The binder covers a largely helical surface on a BspC domain-containing protein from Chitinolyticbacter, where charged and hydrophobic side chains lie side by side, bordered by loops.

Target: MNRLLLPLLLAAPLLASAAEAPQAVSADVIRCYERLLERVPKRTPYSSILASESQLAAGQVERQRSAFSSRISQPVDARVIIRGTGWRERTEVPLWLKCGLNNGQIVTWEVEKRVSQNPS

Starting nanobody: QVQLVQSGGGLVQAGGSLRLSCAASVRNFILFSMGWYRQAPGKQRELVADIFSSGSTNYADSGKGRFTISRDNAKNTVYLQMNRLKPEDTAVYYCHARFLVRPGERAWGQGTQVTVSS

A model of the two together, with the target as the first chain:
Amino acid sequence: MNRLLLPLLLAAPLLASAAEAPQAVSADVIRCYERLLERVPKRTPYSSILASESQLAAGQVERQRSAFSSRISQPVDARVIIRGTGWRERTEVPLWLKCGLNNGQIVTWEVEKRVSQNPS
Amino acid sequence: QVQLVQSGGGLVQAGGSLRLSCAASVRNFILFSMGWYRQAPGKQRELVADIFSSGSTNYADSGKGRFTISRDNAKNTVYLQMNRLKPEDTAVYYCHARFLVRPGERAWGQGTQVTVSS
Repeated sequence: MNRLLLPLLLAAPLLASAAEAPQAVSADVIRCYERLLERVPKRTPYSSILASESQLAAGQVERQRSAFSSRISQPVDARVIIRGTGWRERTEVPLWLKCGLNNGQIVTWEVEKRVSQNPS
Repeated sequence: QVQLVQSGGGLVQAGGSLRLSCAASVRNFILFSMGWYRQAPGKQRELVADIFSSGSTNYADSGKGRFTISRDNAKNTVYLQMNRLKPEDTAVYYCHARFLVRPGERAWGQGTQVTVSS
């Protein structure tokens, strides 16, 4: 009489909530995005653009001398490429957000519809 | 949530200098444009200076040539150096942040009093 079953205390592992580390974003990517936030609504049919933090973190800086794009022959020593979107006539459009650099300075820029894996 | 904590300010004689500081509790400070606004009694809050992540700056005419905005991205901090202070610079000064990936999202510091006596 009196079965005292001691409950086995299973220690659950403490899941430490790791604080999410800041995503590293290139200064050139940020500089390009800030320029395009200002210029695109003034110079293009897109009323706004947007890139997420992960899209900015995945932004590419191609460091080689080339013509900026198939449409803009400006020579550049680096090219910034960002995946983003733009708004045009109530439609969200996938865009390549692009800046051309010479000596760390933005000398040209373009937005291009994303219709392939790579910008032109 | 962005939290902005200000320091500096106080009472100073005309012609004097003050430096305001604002520390941001954010994950990625480079994603924020920073600035300073001020509000004198009975007036609307007005821009004093902005500094973008690129390092570009913009100054209101009232402080141009006397005020310098700067940022230290390693410390998540923005500064306003105010030189040759005038009684008309007397106001509550507010740190301000804009989140670049959510345009329209803004944050404000608690405000600090700057009083310039003649």

Numbering is sequential along each chain and follows no antibody scheme. Residues belong to the binder unless marked as the target's, and CDR1 to CDR3 are its binding loops. Every structure and binding verdict here comes from computation, not experiment. Each design is made from and compared with the best so far, called the reference.

Does Ile30→Lys + Leu31→Arg bind more tightly or more loosely than the starting nanobody?

Prediction: Far more loosely. In CDR1, Ile30 rests against target Ile30 and Leu31 against target Glu53. The mutant cannot be placed reliably. Losing hydrophobic packing may outweigh any attraction to the glutamate, but neither mutation is tested alone.

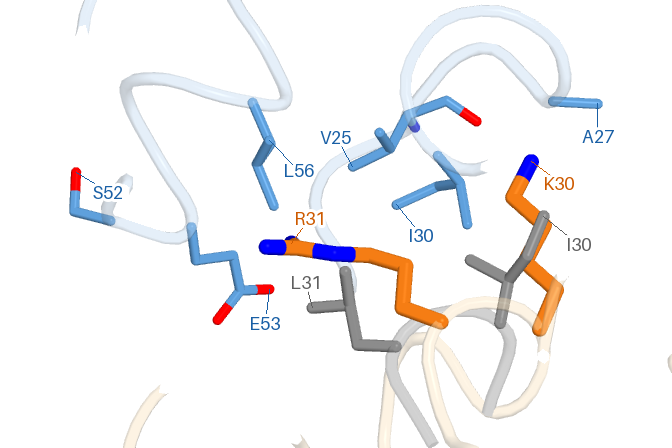
Ile30→Lys + Leu31→Arg overlaid on the reference pose near target Ile30 and Glu53, with old side chains gray, new ones orange and target residues blue. Only one of the repeated predictions is pictured each time, with dashes for its possible hydrogen bonds; the discussion ignores those that don't recur across predictions.

What's the likely effect of Ile30→Arg + Ser33→Leu + Val101→Thr?

Prediction: Likely a large gain in binding, and this becomes the reference. Arg30 keeps the packing against target Ile30, while Leu33 makes no lasting contact. In CDR3, Thr101 settles against target Ala51 and Ser52, which valine only grazes.

Elsewhere, Leu31 gains contact with target Ile30 and Phe52 with target Glu34. Leu100 shifts from target Glu34 to target Leu37, and Asn28 loses a hydrogen bond to the backbone of target Gln23. Threonine, shaped like valine but more polar, may suit the target loop, though the credit cannot be divided.

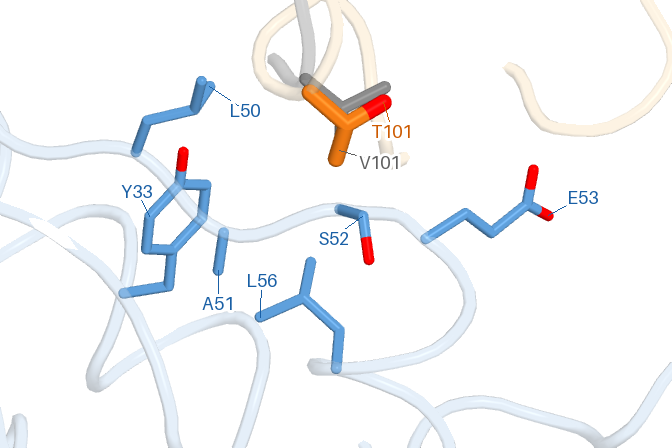
Val101→Thr beside target Ala51 and Ser52.

Would Thr101→Asn be a gain or a loss for binding?

Prediction: A large loss. No dependable pose emerges. Asparagine is polar too, but lacks threonine's branched shape and methyl group, suggesting that polarity alone is not enough beside target Ala51 and Ser52.

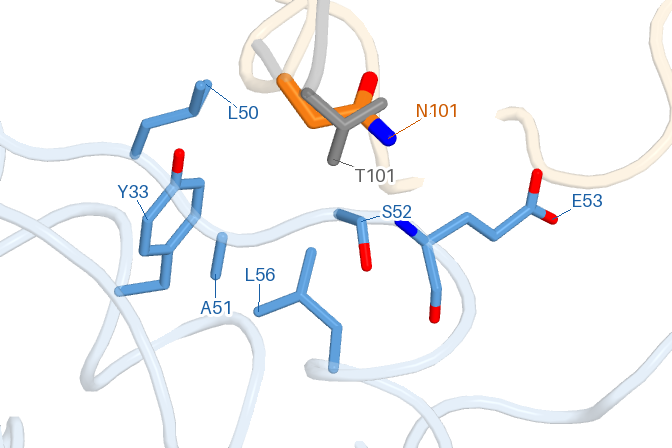
Thr101→Asn near target Ala51, Ser52 and Leu56.

Is binding diminished with Leu31→Gly + Ser56→Thr + Thr101→Tyr?

Prediction: Yes, greatly, and the pose is uncertain. Glycine removes the side chain lying against target Ile30 and Glu53, while tyrosine may crowd the target loop. Ser56 in CDR2 has no stable contact to lose.

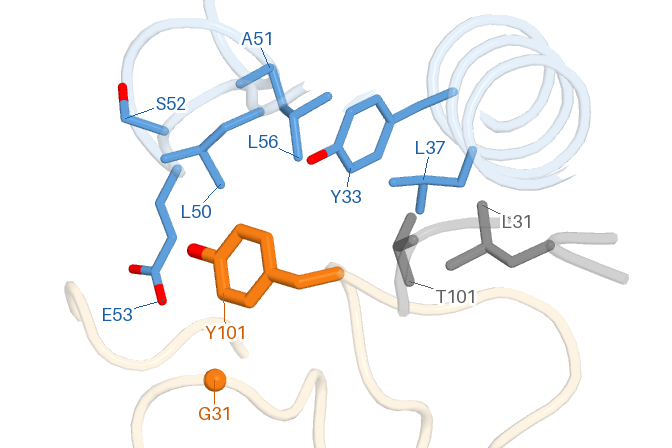
Leu31→Gly + Thr101→Tyr near target Ala51, Ser52 and Glu53.

Does binding rise after Phe52→His + Ser53→Trp + Ser54→Thr?

Prediction: No, it falls sharply. In the reference, this CDR2 stretch gathers around target Glu34, with Phe52 packing against it and both serines hydrogen-bonding to it. The mutations may disturb that arrangement, but without a reliable pose the cause stays open.

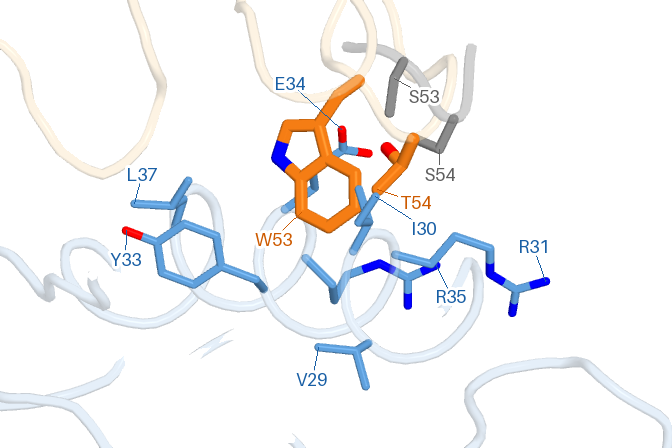
Ser53→Trp + Ser54→Thr overlaid on the reference pose near target Arg31 and Glu34.

Is Leu31→Asn + Ser53→Arg + Thr101→Leu a stronger or weaker binder than the reference?

Prediction: Much weaker, with no convincing placement. Asparagine may give up Leu31's hydrophobic packing, arginine may upset the hydrogen bonding to target Glu34, and leucine may be too large for Thr101's place.

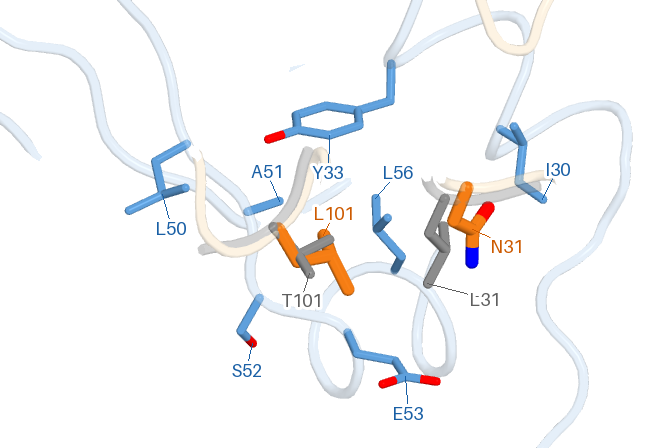
Leu31→Asn + Thr101→Leu overlaid on the reference pose near target Ile30, Ser52 and Glu53.

Does Phe52→Tyr + Ser53→Tyr bind more tightly or more loosely than the reference?

Prediction: More tightly, and both mutations carry forward. Tyr52 still lies against target Glu34 and now also packs against and hydrogen-bonds to target Glu38, plausibly through its added hydroxyl. Tyr53 loses serine's side-chain bond to target Glu34, keeps the backbone one, and covers target Ala27 and Ile30, a nonpolar patch suited to a ring. Either mutation, or both, could explain the gain.

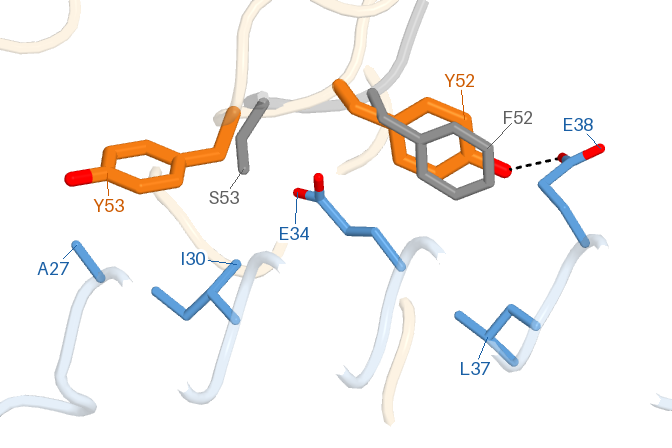
Phe52→Tyr + Ser53→Tyr with target Ala27, Ile30, Glu34 and Glu38.

What's the likely effect of Phe99→Leu + Thr101→Asn?

Prediction: Likely a loss in binding. Position 99 hardly engages the target either way. Thr101 by now nestles against target Ala51, Ser52 and Leu56, which asparagine merely brushes, and Tyr52's hydrogen bond to target Glu38 disappears. Arg27 gains a salt bridge to target Glu53 and Leu31 reaches target Leu56, apparently too little to compensate.

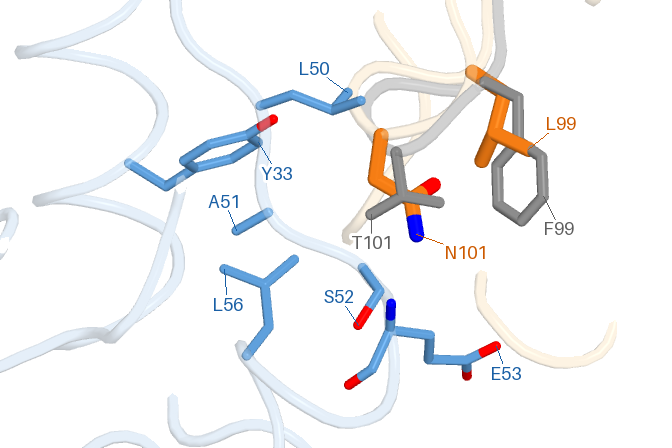
Phe99→Leu + Thr101→Asn near target Ser52, Glu53 and Leu56.

Would Tyr52→Trp + Leu100→Gln be a gain or a loss?

Prediction: A heavy loss, leaving the pose unresolved. Tryptophan cannot present tyrosine's hydroxyl to target Glu38, and polar glutamine is probably a poorer partner for target Leu37. Either could be responsible.

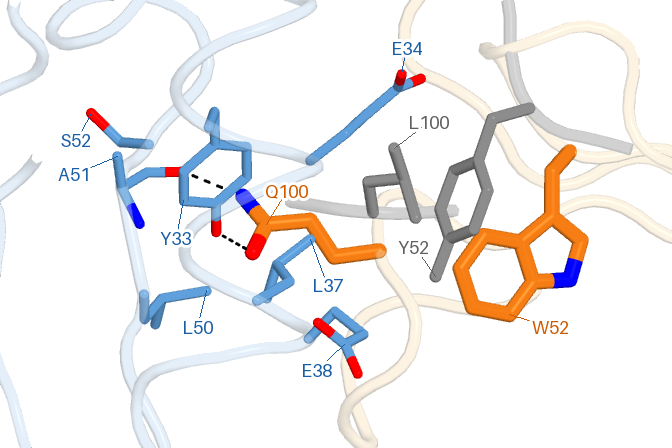
Tyr52→Trp + Leu100→Gln near target Leu37 and Glu38.

Is binding diminished with Thr57→Ala?

Prediction: No, it is about the same, and the reference stays. Neither side chain at this CDR2 position keeps contact with the target.

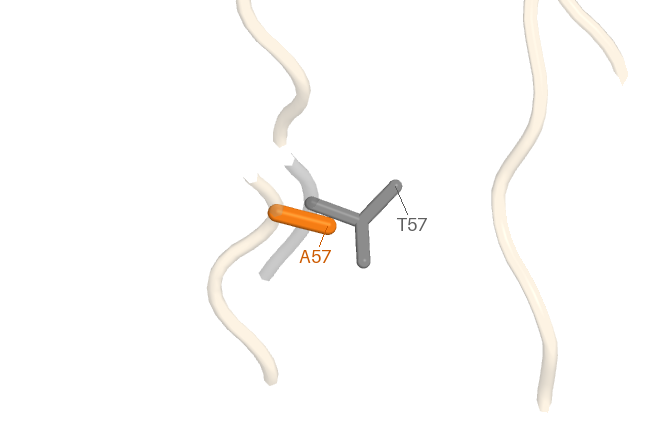
Thr57→Ala, with no target residue close enough to draw.

Does binding rise after Thr101→Met?

Prediction: No, it falls steeply. The mutant has no trustworthy pose, but methionine's length may not fit where compact threonine meets target Ala51, Ser52 and Leu56.

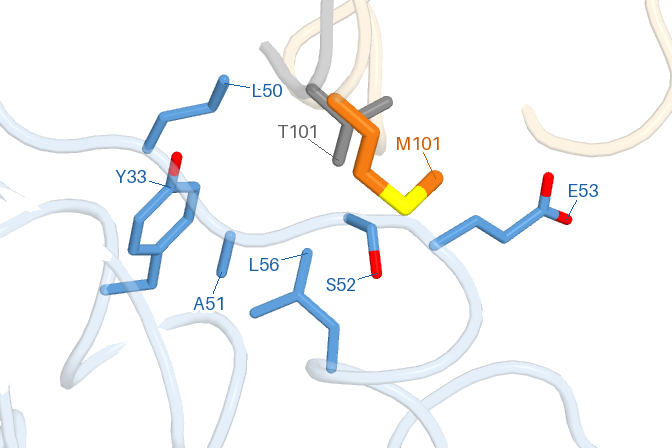
Thr101→Met near target Ala51, Ser52 and Leu56.

Is Tyr52→His a stronger or weaker binder than the reference?

Prediction: Far weaker, and its placement is doubtful. Histidine's smaller, more polar ring may neither pack against target Glu34, as phenylalanine and tyrosine do, nor reach target Glu38.

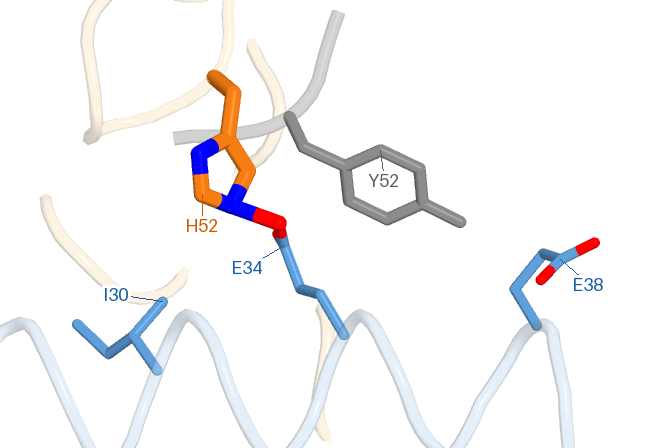
Tyr52→His near target Glu34 and Glu38.

Does Asn28→Lys + Ser54→Val bind more tightly or more loosely?

Prediction: Much more loosely. In the reference, Asn28 hydrogen-bonds to target Glu53 and Ser54 to target Glu34. Valine has no hydroxyl, and lysine may be too long despite its favorable charge, though there is no firm pose to check this against.

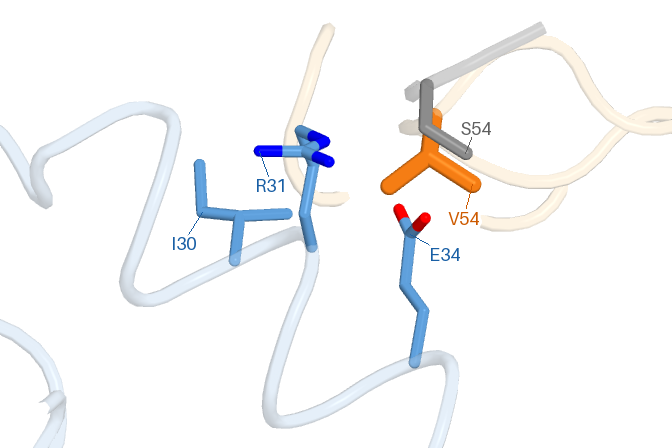
Ser54→Val overlaid on the reference pose near target Arg31 and Glu34.

What's the likely effect of Phe99→Asp?

Prediction: Likely a gain, making this the reference. Phe99 in CDR3 only skims target Glu53, and aspartate has no persistent target contact. Arg27, however, regains its salt bridge with target Glu53. The benefit seems indirect, and the contacts do not show how it arises.

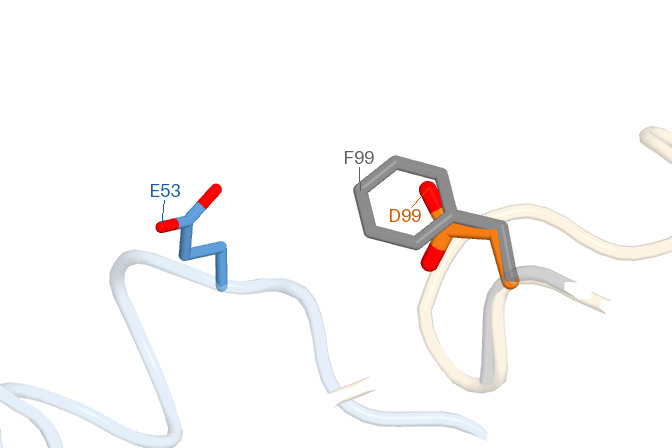
Phe99→Asp near target Glu53.

Would Met34→Leu + Thr57→Ala + Arg106→Glu be a gain or a loss?

Prediction: Neither one, so the mutations are not kept. These positions, in CDR1, CDR2 and CDR3 respectively, lack sustained target contact before and after, which may be why even a charge reversal is tolerated.

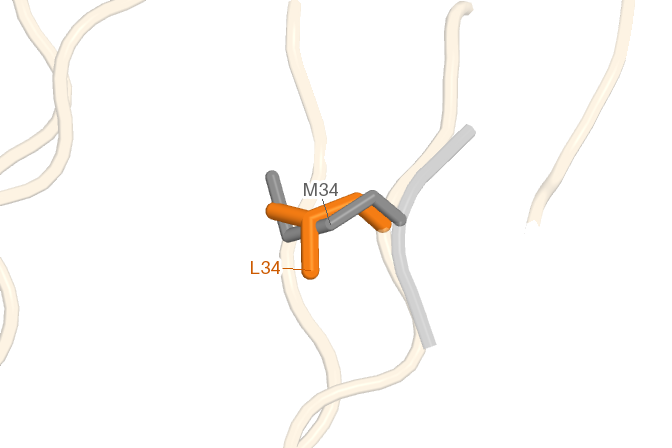
Met34→Leu, with no target residue close enough to draw.

Is binding diminished with Tyr52→Gln + Tyr53→Phe + Ser54→Asn?

Prediction: Yes, severely, with no clear pose. Glutamine removes the ring lying against target Glu34 and Glu38, and asparagine may disrupt Ser54's bonding to target Glu34. Phenylalanine keeps a ring at 53, but its own effect is not isolated.

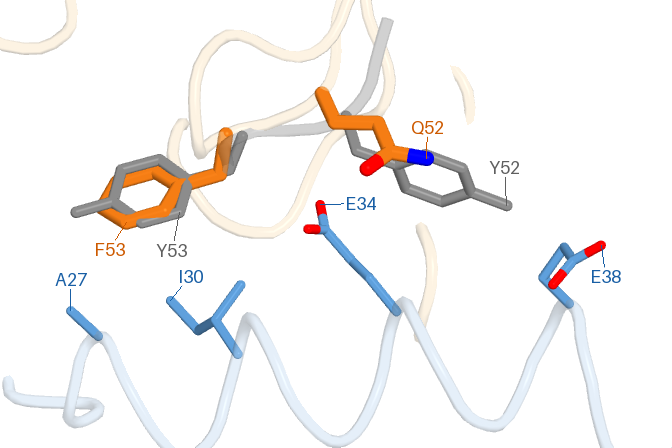
Tyr52→Gln + Tyr53→Phe near target Ala27, Ile30, Glu34 and Glu38.

Does binding rise when Thr57→Ala is made alone in the current reference?

Prediction: No, it stays about flat, and threonine is retained. Again, neither residue holds a target contact.

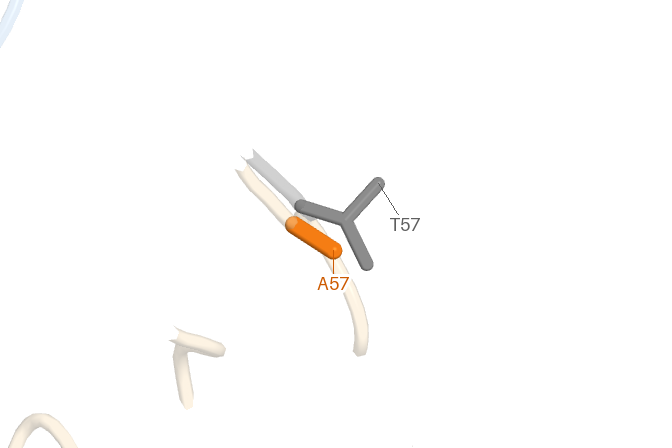
Thr57→Ala, with no target residue in drawing range.

The best design carries Ile30→Arg + Ser33→Leu + Phe52→Tyr + Ser53→Tyr + Phe99→Asp + Val101→Thr. It is predicted to bind far better than the start, with a confidently modelled interface.

Final sequence: QVQLVQSGGGLVQAGGSLRLSCAASVRNFRLFLMGWYRQAPGKQRELVADIYYSGSTNYADSGKGRFTISRDNAKNTVYLQMNRLKPEDTAVYYCHARDLTRPGERAWGQGTQVTVSS

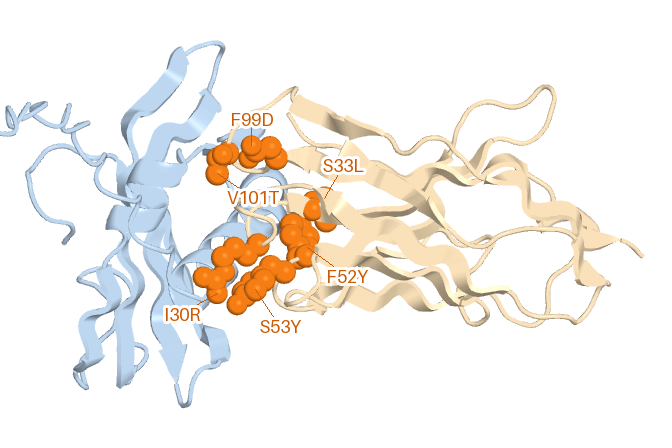
The final complex, with the target pale blue, the binder pale orange and mutated side chains as orange spheres.

Against this target, the predictions favor hydrogen-bond donors facing the glutamates, with hydrophobic packing alongside. In CDR2, that means Tyr52 reaching target Glu38, Tyr53 covering target Ala27 and Ile30, and small Ser54 bonding to target Glu34. In CDR1, Arg27 and Asn28 engage target Glu53, Arg30 bonds to the backbone of target Val25, and nonpolar Leu31 meets target Ile30. In CDR3, Leu100 and Pro103 lie against target Leu37 and Leu50, with compact threonine at 101. Just off the interface, aspartate is favored over phenylalanine at 99.

The predictions disfavor histidine at 52 and asparagine or methionine at 101. Replacing Asn28, Leu31, Ser54 or Leu100 also looks risky, though that evidence comes only from combined mutations.